The target is inositol 2-dehydrogenase 2 from Saccharopolyspora erythraea. The site is made largely of loops, with proline, alanine and leucine side chains, exposed backbone and several arginines. The starting binder was a helical minibinder of 94 residues. All structures and outcomes here are a model's predictions, not laboratory measurements.

Target sequence: MTMNIGVIGCGLMGADHIRTLTTAVSGARVAAVNDADEGRAAGAAAEAEGARVHSDPFGLIDDAEVDAVVVASADETHEEFALACVRAGKPVLCEKPLATTSEACLRVVEAEMRGGRPLVQVGFMRRFDPSYLEMKRVLDSGRIGRALMLHSVHRNAGYPPALPDSALITGTGVHDIDIARWLLGQEIVTATAHTPRRSGLARPDFQDTRFLVLETENGVLVDVEIFVNAGYGYDVRGELVGELGSISLHPPATLTTRYEGLEGRPVARDFRPRFQDAYRNELQAWVTAGASGEVRGATAWDGYASAAVAEACLHSVATGSTAPVEIAPQPALYAPLAA

Starting binder: MSYILNHIGNQLYYHLYYYGGYDDYTEEQVEYFRELLKEHGLDMTVEEFEEELEEILEEIRENMPYKDSEKFKEFLEEIKEDLIDVYKKYKEEQ

The predicted pose of the binder on its target:
């Protein structure tokens, strides 16, 4: 009945997942944790009400007491751990990105093809956000007609100084890429990147802005505004424009404050308050799907496809021209049910 | 709060967020603060700066799963000392 989960990587995201799985998800418990830092691992184990500490992440994956794995470690480790979970026949929720290159993502896809079933869910949590779910429901109902264009705004209050500015696309914009593919039910076939002037707060040799224009196979345009020094807070918004209407996405607000002729709502410093429900729903769906042998979120294919789009965006940054998205044919394993 | 100090706080917060840890302090972050002071200026007394910096660091600490770790508290204290030293030198040169 209860799924025993191992968590690899106990930094901010891993610790949040442990808390959510322990306190807010039914049918699961965190049985094992791993982190290269012994202090983080010990703290995580205590948070999980005494989970075992594994010093070796592969020992955690192979532990007979672990039914499924969450990978929230450094990006560079994702491919190797996802492959190990696939080889062990264990469901894995792997934080985005699935791997650091589309080629590496494709190796995970190929491993699932050889095993004959999807086991990997990629941590694109926006697919589980109530606001994005409502947007998709309205679009799918036909109430606003067919989609014509999608506007996306993604602004972070800051960005780690050590990361290269390519991470604006591969780490930040990749969420906007995935949600666009999911909302529209279409692959992205070209990408054009524009570079707005950088802010005065940008560190030397760092571009803190990008503006992406993506085109889908059916000619829908998606624009993605990215700014990572938005000092007022974390701000993800957007608008889906259909033939018969539109849907504007706004961050949910629990309070509106009015005083001295002003009206305002708090703006959080990071993604956690904005997407707390999305992460809880993602983890619950992942645990529930494990019981049915399915993946009900972003698959390894989605991880691959989003990486391929991000690479086209980076190519466009380098050339100043529109770039095609280089993507392998979709395997039947990931295809929707045929009529 | 000063927008420069708010910006530095956000940079530190996002460093911790992406790396999931507090293992190390980066000299680049301290040097970046020094550069921001030169470019934009900041008109606070050292006492005012220390007080606001303490508030920012406490907010960051309270929002981390390892908020009670002795190692993490030592990390935050080290960053605090470094940024205060930079600001003191900046004010002396004004």
């Amino acid at each position: 009945m209860t799924m025993n989960i191992g968590v690899i990587g106990c930094g901010l995201m891993g610790a949040d997942h442990i808390r959510t799985l322990t306190t807010a998800v039914s049918g699961a418990r965190v049985a094992a944790v791993n982190d290269a830092d012994e202090g983080r691992a010990a703290g995580a184990a205590a948070e999980a009400e005494g989970a075992r500490v594994h010093s070796d992440p592969f020992g955690l994956i192979d532990d007979a007491e672990v039914d499924a794995v969450v990978v929230a470690s450094a990006d560079e480790t994702h491919e190797e751990f996802a492959l190990a979970c696939v080889r062990a026949g264990k469901p894995v929720l792997c934080e985005k990105p699935l791997a650091t290159t589309s080629e590496a993502c494709l190796r995970v896809v190929e491993a699932e093809m050889r095993g004959g079933r999807p086991l990997v869910q990629v941590g694109f949590m926006r697919r589980f956000d109530p606001s994005y779910l409502e947007m998709k429901r309205v679009l799918d109902s036909g109430r606003i007609g067919r989609a014509l264009m999608l506007h996306s705004v993604h602004r972070n209050a800051g960005y780690p100084p050590a990361l290269p500015d390519s991470a604006l696309i591969t780490g930040t914009g990749v969420h906007d890429i995935d949600i666009a593919r999911w909302l529209l039910g279409q692959e992205i076939v070209t990408a054009t990147a524009h570079t707005p002037r950088r802010s005065g707060l940008a560190r030397p040799d760092f571009q803190d802005t990008r503006f992406l224009v993506l085109e889908t196979e059916n000619g829908v345009l998606v624009d993605v505004e990215i700014f990572v020094n938005a000092g007022y807070g974390y701000d993800v918004r957007g608008e889906l424009v259909g033939e018969l209407g539109s849907i504007s996405l706004h961050p949910p607000a629990t309070l509106t404050t009015r005083y001295e002729g002003l009206e305002g709502r708090p703006v959080a410093r990071d993604f956690r308050p904005r997407f707390q429900d999305a992460y809880r729903n993602e983890l619950q769906a992942w645990v529930t799907a494990g019981a049915s042998g399915e993946v009900r979120g972003a698959t390894a294919w989605d991880g691959y496809a989003s990486a391929a789009v991000a690479e086209a965006c980076l190519h466009s940054v380098a050339t100043g021209s529109t770039a095609p998205v280089e993507i392998a044919p979709q395997p039947a394993l990931y295809a929707p049910l045929a009529a | 709060m000063s927008y420069i100090l708010n910006h530095i706080g956000n940079q530190l917060y996002y460093h911790l967020y992406y790396y999931g840890g507090y293992d190390d302090y980066t000299e680049e972050q301290v040097e970046y603060f020094r550069e921001l002071l030169k470019e934009h200026g900041l008109d606070m007394t050292v006492e005012e700066f220390e007080e606001e910096l303490e508030e920012i660091l406490e907010e960051i600490r309270e929002n981390m799963p390892y908020k009670d770790s002795e190692k993490f508290k030592e990390f935050l204290e080290e960053i605090k000392e470094d940024l205060i030293d930079v600001y003191k030198k900046y004010k002396e040169e004004q």

At the start, the binder's first helix lay along the target's Asn156–Leu163 stretch and against its Arg269–Arg272 loop. The second helix reached the target's Gly200–Arg203 loop. Each design was made from the running best, initially the starting binder.

## Design 1: Y32Q/K71R

The Y32Q/K71R variant was predicted to keep the affinity of the running best. In the binder's second helix, Tyr32 had packed against the target's Arg203 and hydrogen-bonded to the Leu201 backbone, whereas glutamine only grazed both. Binder position 71 had no lasting contact as lysine or arginine. The tyrosine's contacts thus seemed dispensable. Neither edit was kept.

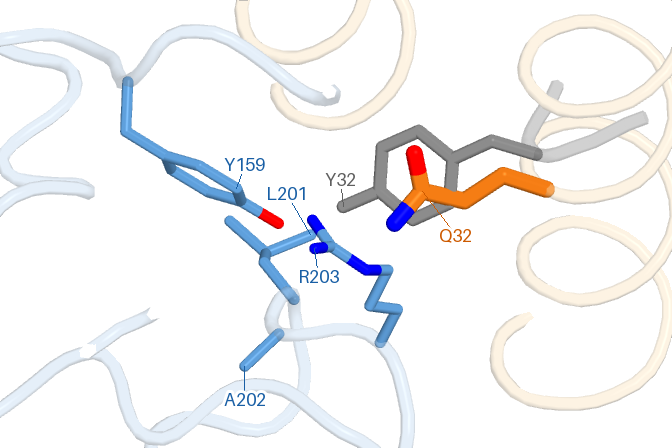
Y32Q near target Leu201 and Arg203, with the old side chain gray, the new one orange and target residues blue. In every panel, a dashed line is a polar contact in that particular model; only those that persist from model to model count as bonds in the text.

## Design 2: Y19Q/G20R

The binder bearing Y19Q/G20R performed like the running best in the model. At the end of the first helix, Gln19 gave up most of Tyr19's packing on the target's Ala162. In the following loop, Arg20 made a backbone hydrogen bond to the target's Arg40 but brought like charges together, which may have offset the gain. The pair was dropped.

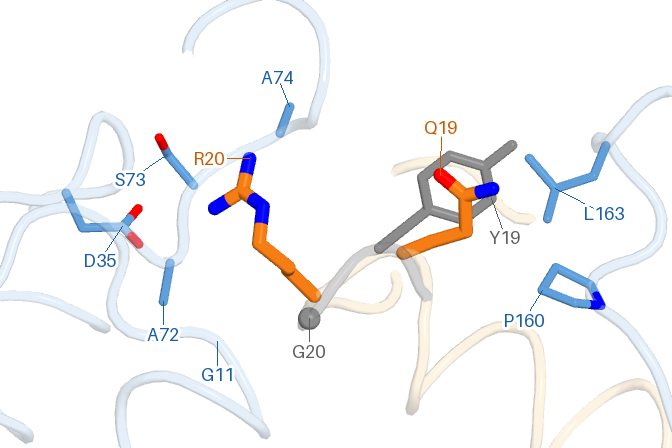
Y19Q/G20R, with target Gly11, Asp35, Pro160 and Leu163.

## Design 3: Y18Q/E28S

Once Y18Q/E28S was made, the binder was expected to grip about as tightly as the running best. Its Tyr18, in the first helix, had rested on the target's Pro160 and Leu163, while glutamine merely brushed Asp75. Binder position 28 stayed clear of the target. New packing of the binder's Tyr17 on target Met13 may have compensated. The running best stood.

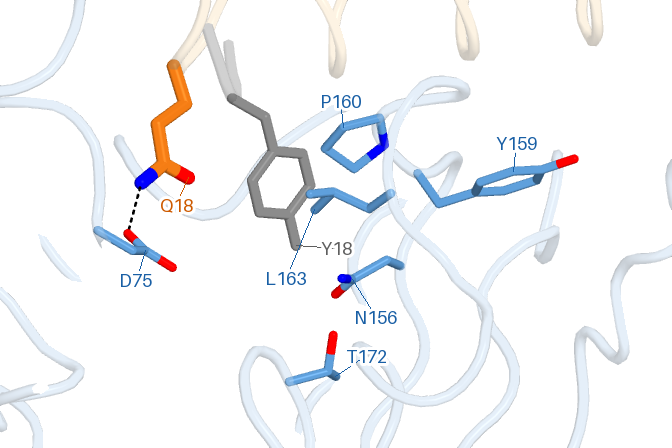
Y18Q, with target Asp75, Pro160 and Leu163.

## Design 4: G9L

The G9L variant was predicted to retain the running best's affinity. Leucine gave the first helix a side chain to lay against the target's Arg269, which glycine had hardly reached, and the binder's His15 gained packing on target Pro161. The added contact brought no evident benefit, and Gly9 stayed.

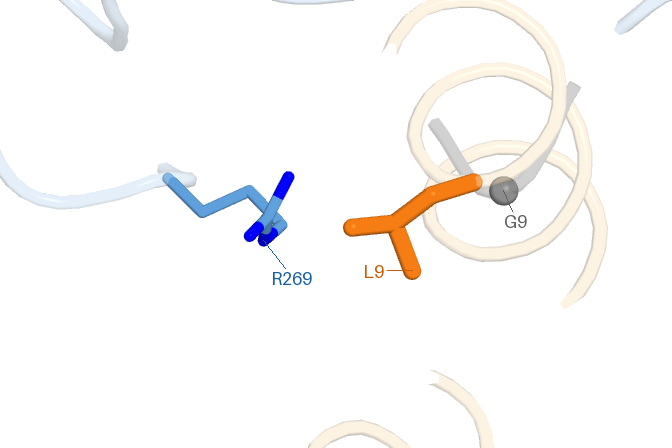
G9L beside target Arg269.

## Design 5: Y32D/P65F

The binder bearing Y32D/P65F matched the running best in the prediction. Like glutamine before it, Asp32 lost the tyrosine's hold on the target's Leu201 and Arg203. In a binder loop, Phe65 traded proline's packing on target Leu12 for Ala15 and Gly43, so one nonpolar contact may have substituted for another. Neither edit was carried forward.

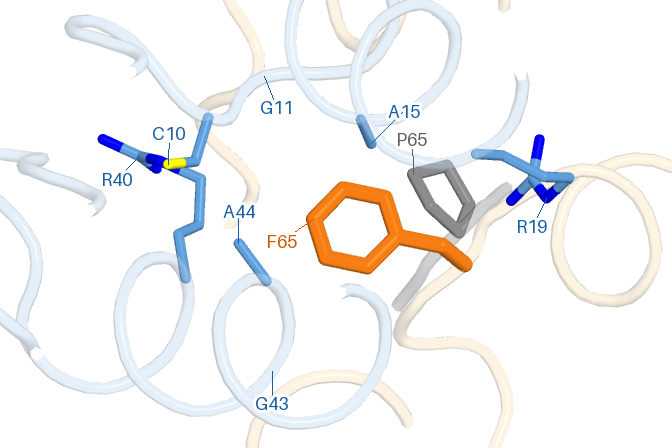
P65F, with target Ala15, Arg19 and Gly43.

## Design 6: Q11R/G20H

With Q11R/G20H, the modelled grip was about as tight as that of the running best. In the first helix, Arg11 still hydrogen-bonded to the target's Tyr159 and packed on Pro161, as glutamine had, but its charge lay near Arg203. The binder's His20 added a backbone hydrogen bond to target Arg40 and packed on Ser73 and Ala74, while its Tyr14 lost a bond to the target's Arg269 backbone. Gains and losses may have balanced, and the edits were dropped.

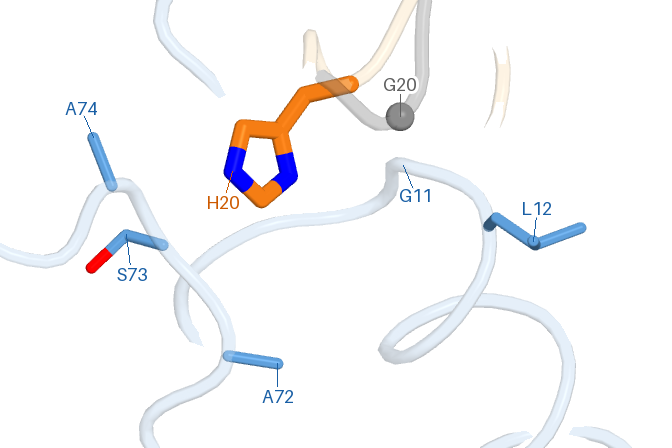
G20H, with target Gly11, Leu12, Ser73 and Ala74.

## Design 7: Q11N/L16E

The Q11N/L16E variant was predicted to gain affinity for the target. The shorter Asn11 kept glutamine's hydrogen bond to the target's Tyr159 backbone and packed on that residue instead of Pro161. Binder position 16, also in the first helix, only skimmed target Leu12 before and after.

The binder's Tyr22 gained packing on target Asp37 and Arg40, its Tyr14 exchanged Pro160 for Asp270, and its Tyr19 left Ala162. This suggested a reseating that neither edit could be credited with alone. The design became the running best.

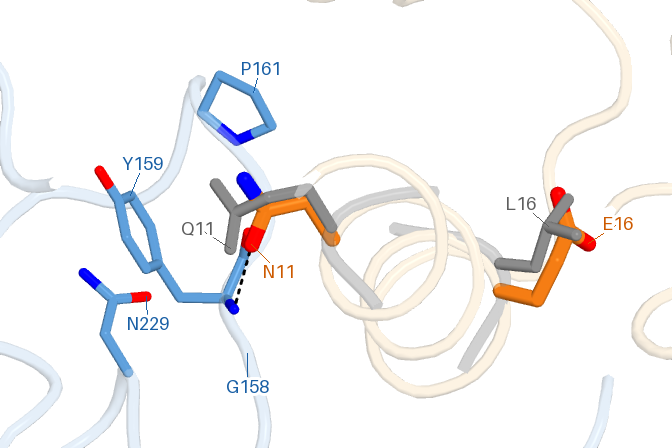
Q11N/L16E, with target Gly158, Tyr159 and Pro161.

## Design 8: Y32H/L36V

The binder bearing Y32H/L36V outperformed the running best in the model. His32 preserved tyrosine's ring packing on the target's Pro161 and Arg203, without the hydrogen bond to Leu201. A turn along the second helix, Val36 largely withdrew from target Leu201. The binder's Asn11 gained packing on target Pro161, and its His7 left Asn229. Smaller side chains may have let the helices settle better, though the contacts offered no clear explanation. Both edits were carried forward.

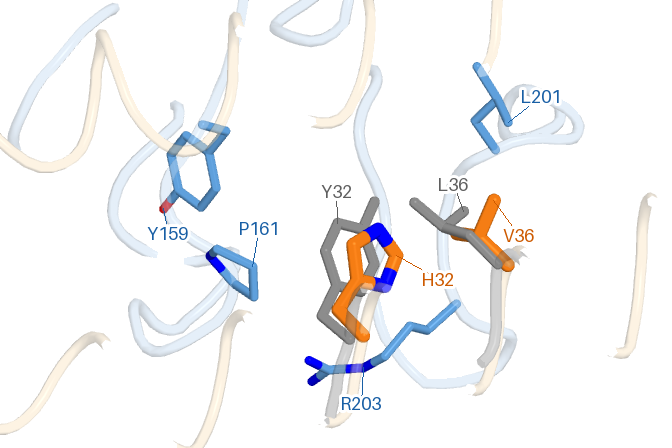
Y32H/L36V, with target Pro161, Leu201 and Arg203.

## Design 9: N10Y/Y17W

Once N10Y/Y17W was made, the binder was expected to grip far more loosely than the running best. In the first helix, Asn10 had hydrogen-bonded to the target's Ala157 backbone and to Arg269, but tyrosine only packed against them. Trp17 kept tyrosine's contact with target Phe271 and added Leu12. The binder's Tyr14 also lost its bond to the Ala157 backbone. Trading a small amide's hydrogen bonds for bulk was a plausible cause, although the tryptophan could have contributed. Both edits were discarded.

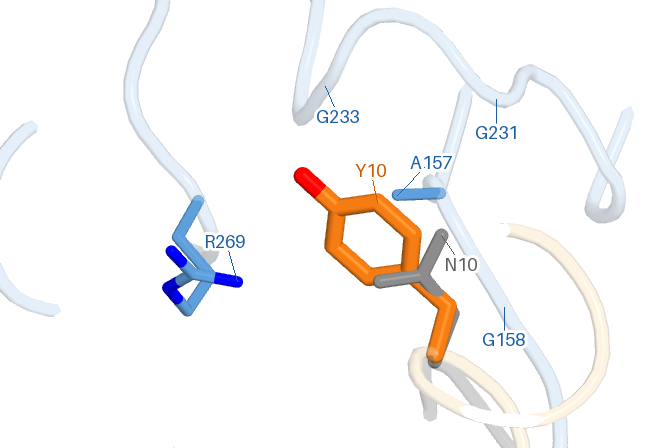
N10Y, with target Ala157, Gly158 and Arg269.

## Design 10: Y13L/Y18M

The Y13L/Y18M variant was predicted to keep the running best's affinity. In the first helix, Leu13 still lay against the target's Arg269 but lost tyrosine's packing and hydrogen bond with Asp270. Met18 covered target Pro160 and Leu163 as tyrosine had, and the binder's Asn6 gained a hydrogen bond to target Arg269. Nonpolar side chains apparently sufficed in this combination, which was not kept.

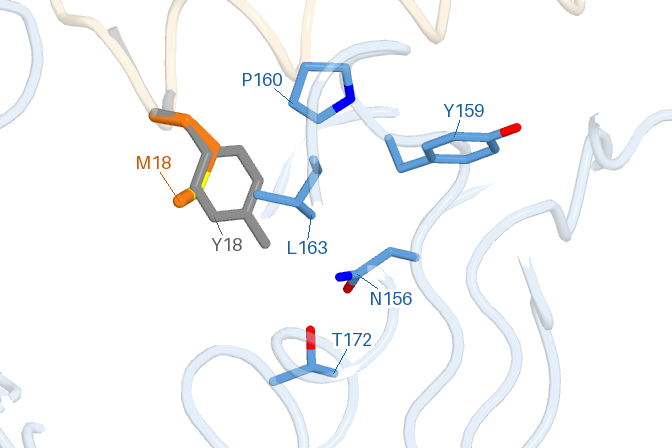
Y18M, with target Pro160, Leu163 and Thr172.

## Design 11: H7L/E28W

The binder bearing H7L/E28W fell far below the running best in the prediction. In the first helix, Leu7 lost most of histidine's packing on the target's Leu201. In the second, Trp28 met target Pro161 and Ala162, as glutamate had. The binder's Tyr14 lost its bonds to the target's Ala157 and Arg269 backbones and its Tyr13 lost the bond to Asp270, while its Tyr17 reached Met13 and Lys96. Either edit might have shifted the first helix, and neither was kept.

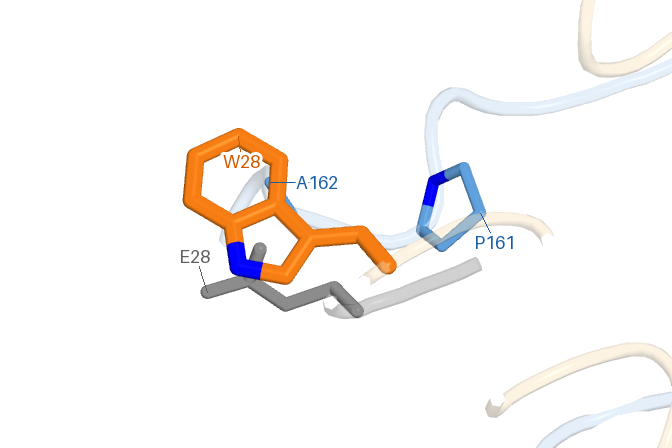
E28W beside target Pro161 and Ala162.

## Design 12: Y18S/P65Q

With Y18S/P65Q, the modelled grip was much looser than that of the running best. Ser18 was too short to reproduce tyrosine's packing on the target's Pro160 and Leu163. Gln65 replaced proline's packing on target Leu12 and Ala15 with a hydrogen bond to Asp16. The binder's Asn11 and Gln29 also came off target Pro161. Earlier changes at either position had been tolerated, so stripping both nonpolar patches at once may have been the problem. The running best stood.

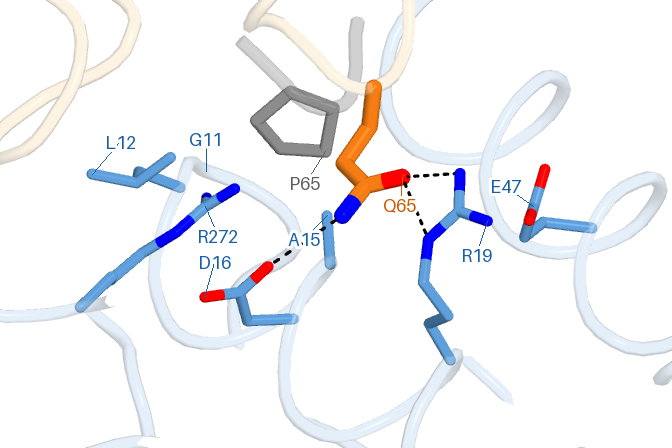
P65Q, with target Leu12, Ala15 and Asp16.

## Design 13: N6Q

The N6Q variant was predicted to hold its affinity level with the running best. Early in the first helix, Asn6 had hydrogen-bonded to the target's Gly231 backbone, whereas the longer glutamine found no stable partner. That bond appeared to contribute little, and the edit was not adopted.

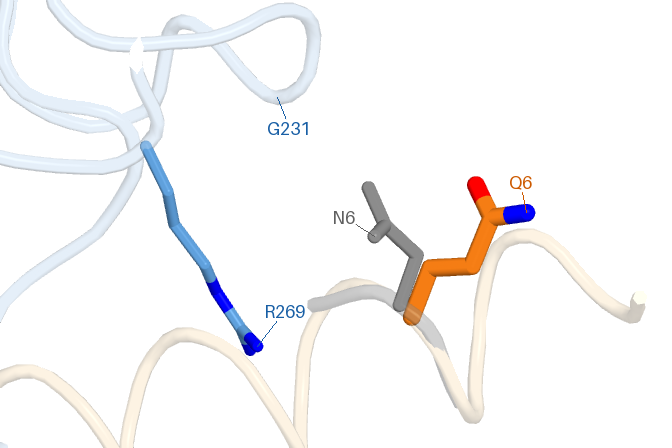
N6Q, with target Gly231 and Arg269.

## Design 14: Y13M

The binder bearing Y13M outperformed the running best in the model. Tyr13 had packed on the target's Arg269 and Asp270 and hydrogen-bonded to the latter, yet methionine made no lasting target contact. The gain belonged to this edit alone, but the contacts did not explain it. Removing the ring was no guarantee, since leucine here, alongside Y18M, had brought no gain. Met13 was carried forward.

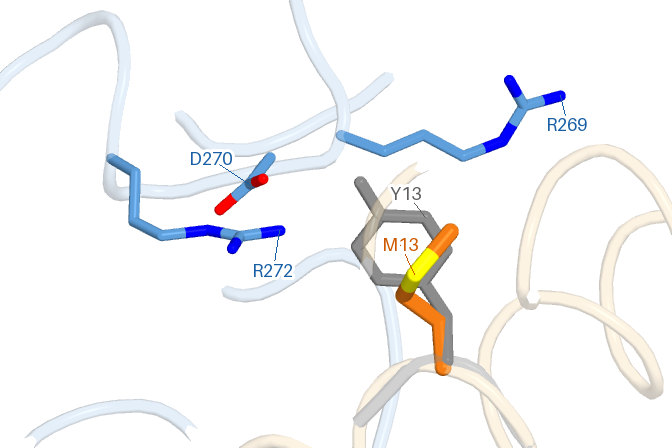
Y13M, with target Arg269, Asp270 and Arg272.

## Design 15: H15Y/Y18M

Once H15Y/Y18M was made, the binder was expected to grip far more loosely than the running best. In the first helix, Tyr15 pressed on the target's Pro160, which histidine had only grazed. Met18 kept that proline contact but lost tyrosine's packing on target Leu163 and its hydrogen bond to Thr172. The binder's Tyr14 lost its bonds to the target's Ala157 and Arg269 backbones, and its Asn11 left Pro161.

Y18M had been tolerated in design 10, so crowding by Tyr15 was a reasonable suspect, though position 13 also differed. Both edits were dropped.

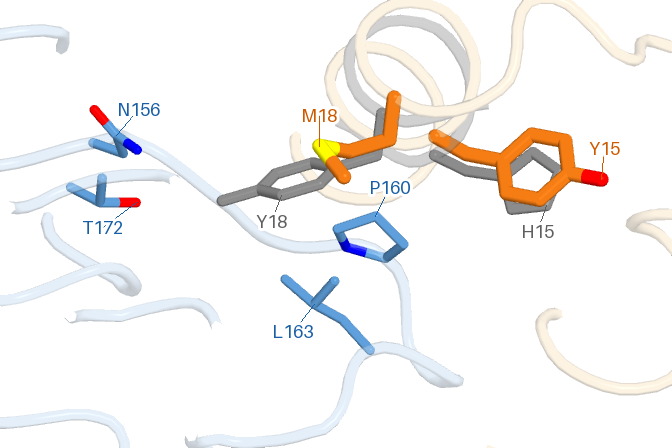
H15Y/Y18M, with target Pro160, Leu163 and Thr172.

## Overall best and the target's preferences

The overall best was design 14, carrying Q11N/Y13M/L16E/Y32H/L36V. It was predicted to bind far better than the start, with a confidently modelled interface.

Final binder: MSYILNHIGNNLMYHEYYYGGYDDYTEEQVEHFREVLKEHGLDMTVEEFEEELEEILEEIRENMPYKDSEKFKEFLEEIKEDLIDVYKKYKEEQ

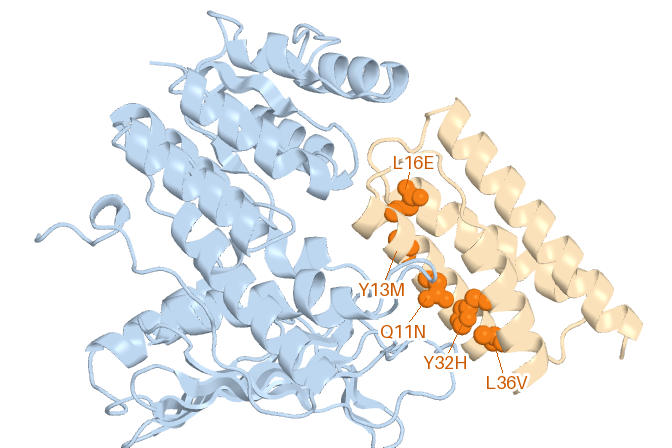
The final complex, with the target pale blue, the binder pale orange and side chains that differ from the start as orange spheres.

The predictions favored a first helix that hydrogen-bonded to the target's exposed backbone. Small amides suited binder positions 10 and 11, facing target Ala157 and Tyr159. The binder's Tyr14, never edited, lay along target Asn156–Tyr159, and its bond to the Ala157 backbone disappeared in most of the large setbacks.

Around that core, the predictions favored keeping nonpolar cover: the binder's Tyr18 on target Pro160 and Leu163, Tyr17 on Leu12 and Phe271, His7 on Leu201, and Pro65 on Leu12 and Ala15. Methionine was preferred at binder position 13, and histidine at 32 together with valine at 36.

Arginine at binder position 11 or 20 met like charges and came with no predicted gain. The changes to avoid, each seen only in a paired edit, were larger aromatics at binder positions 10, 15, 17 and 28, leucine at 7, and polar replacements at 18 and 65 together.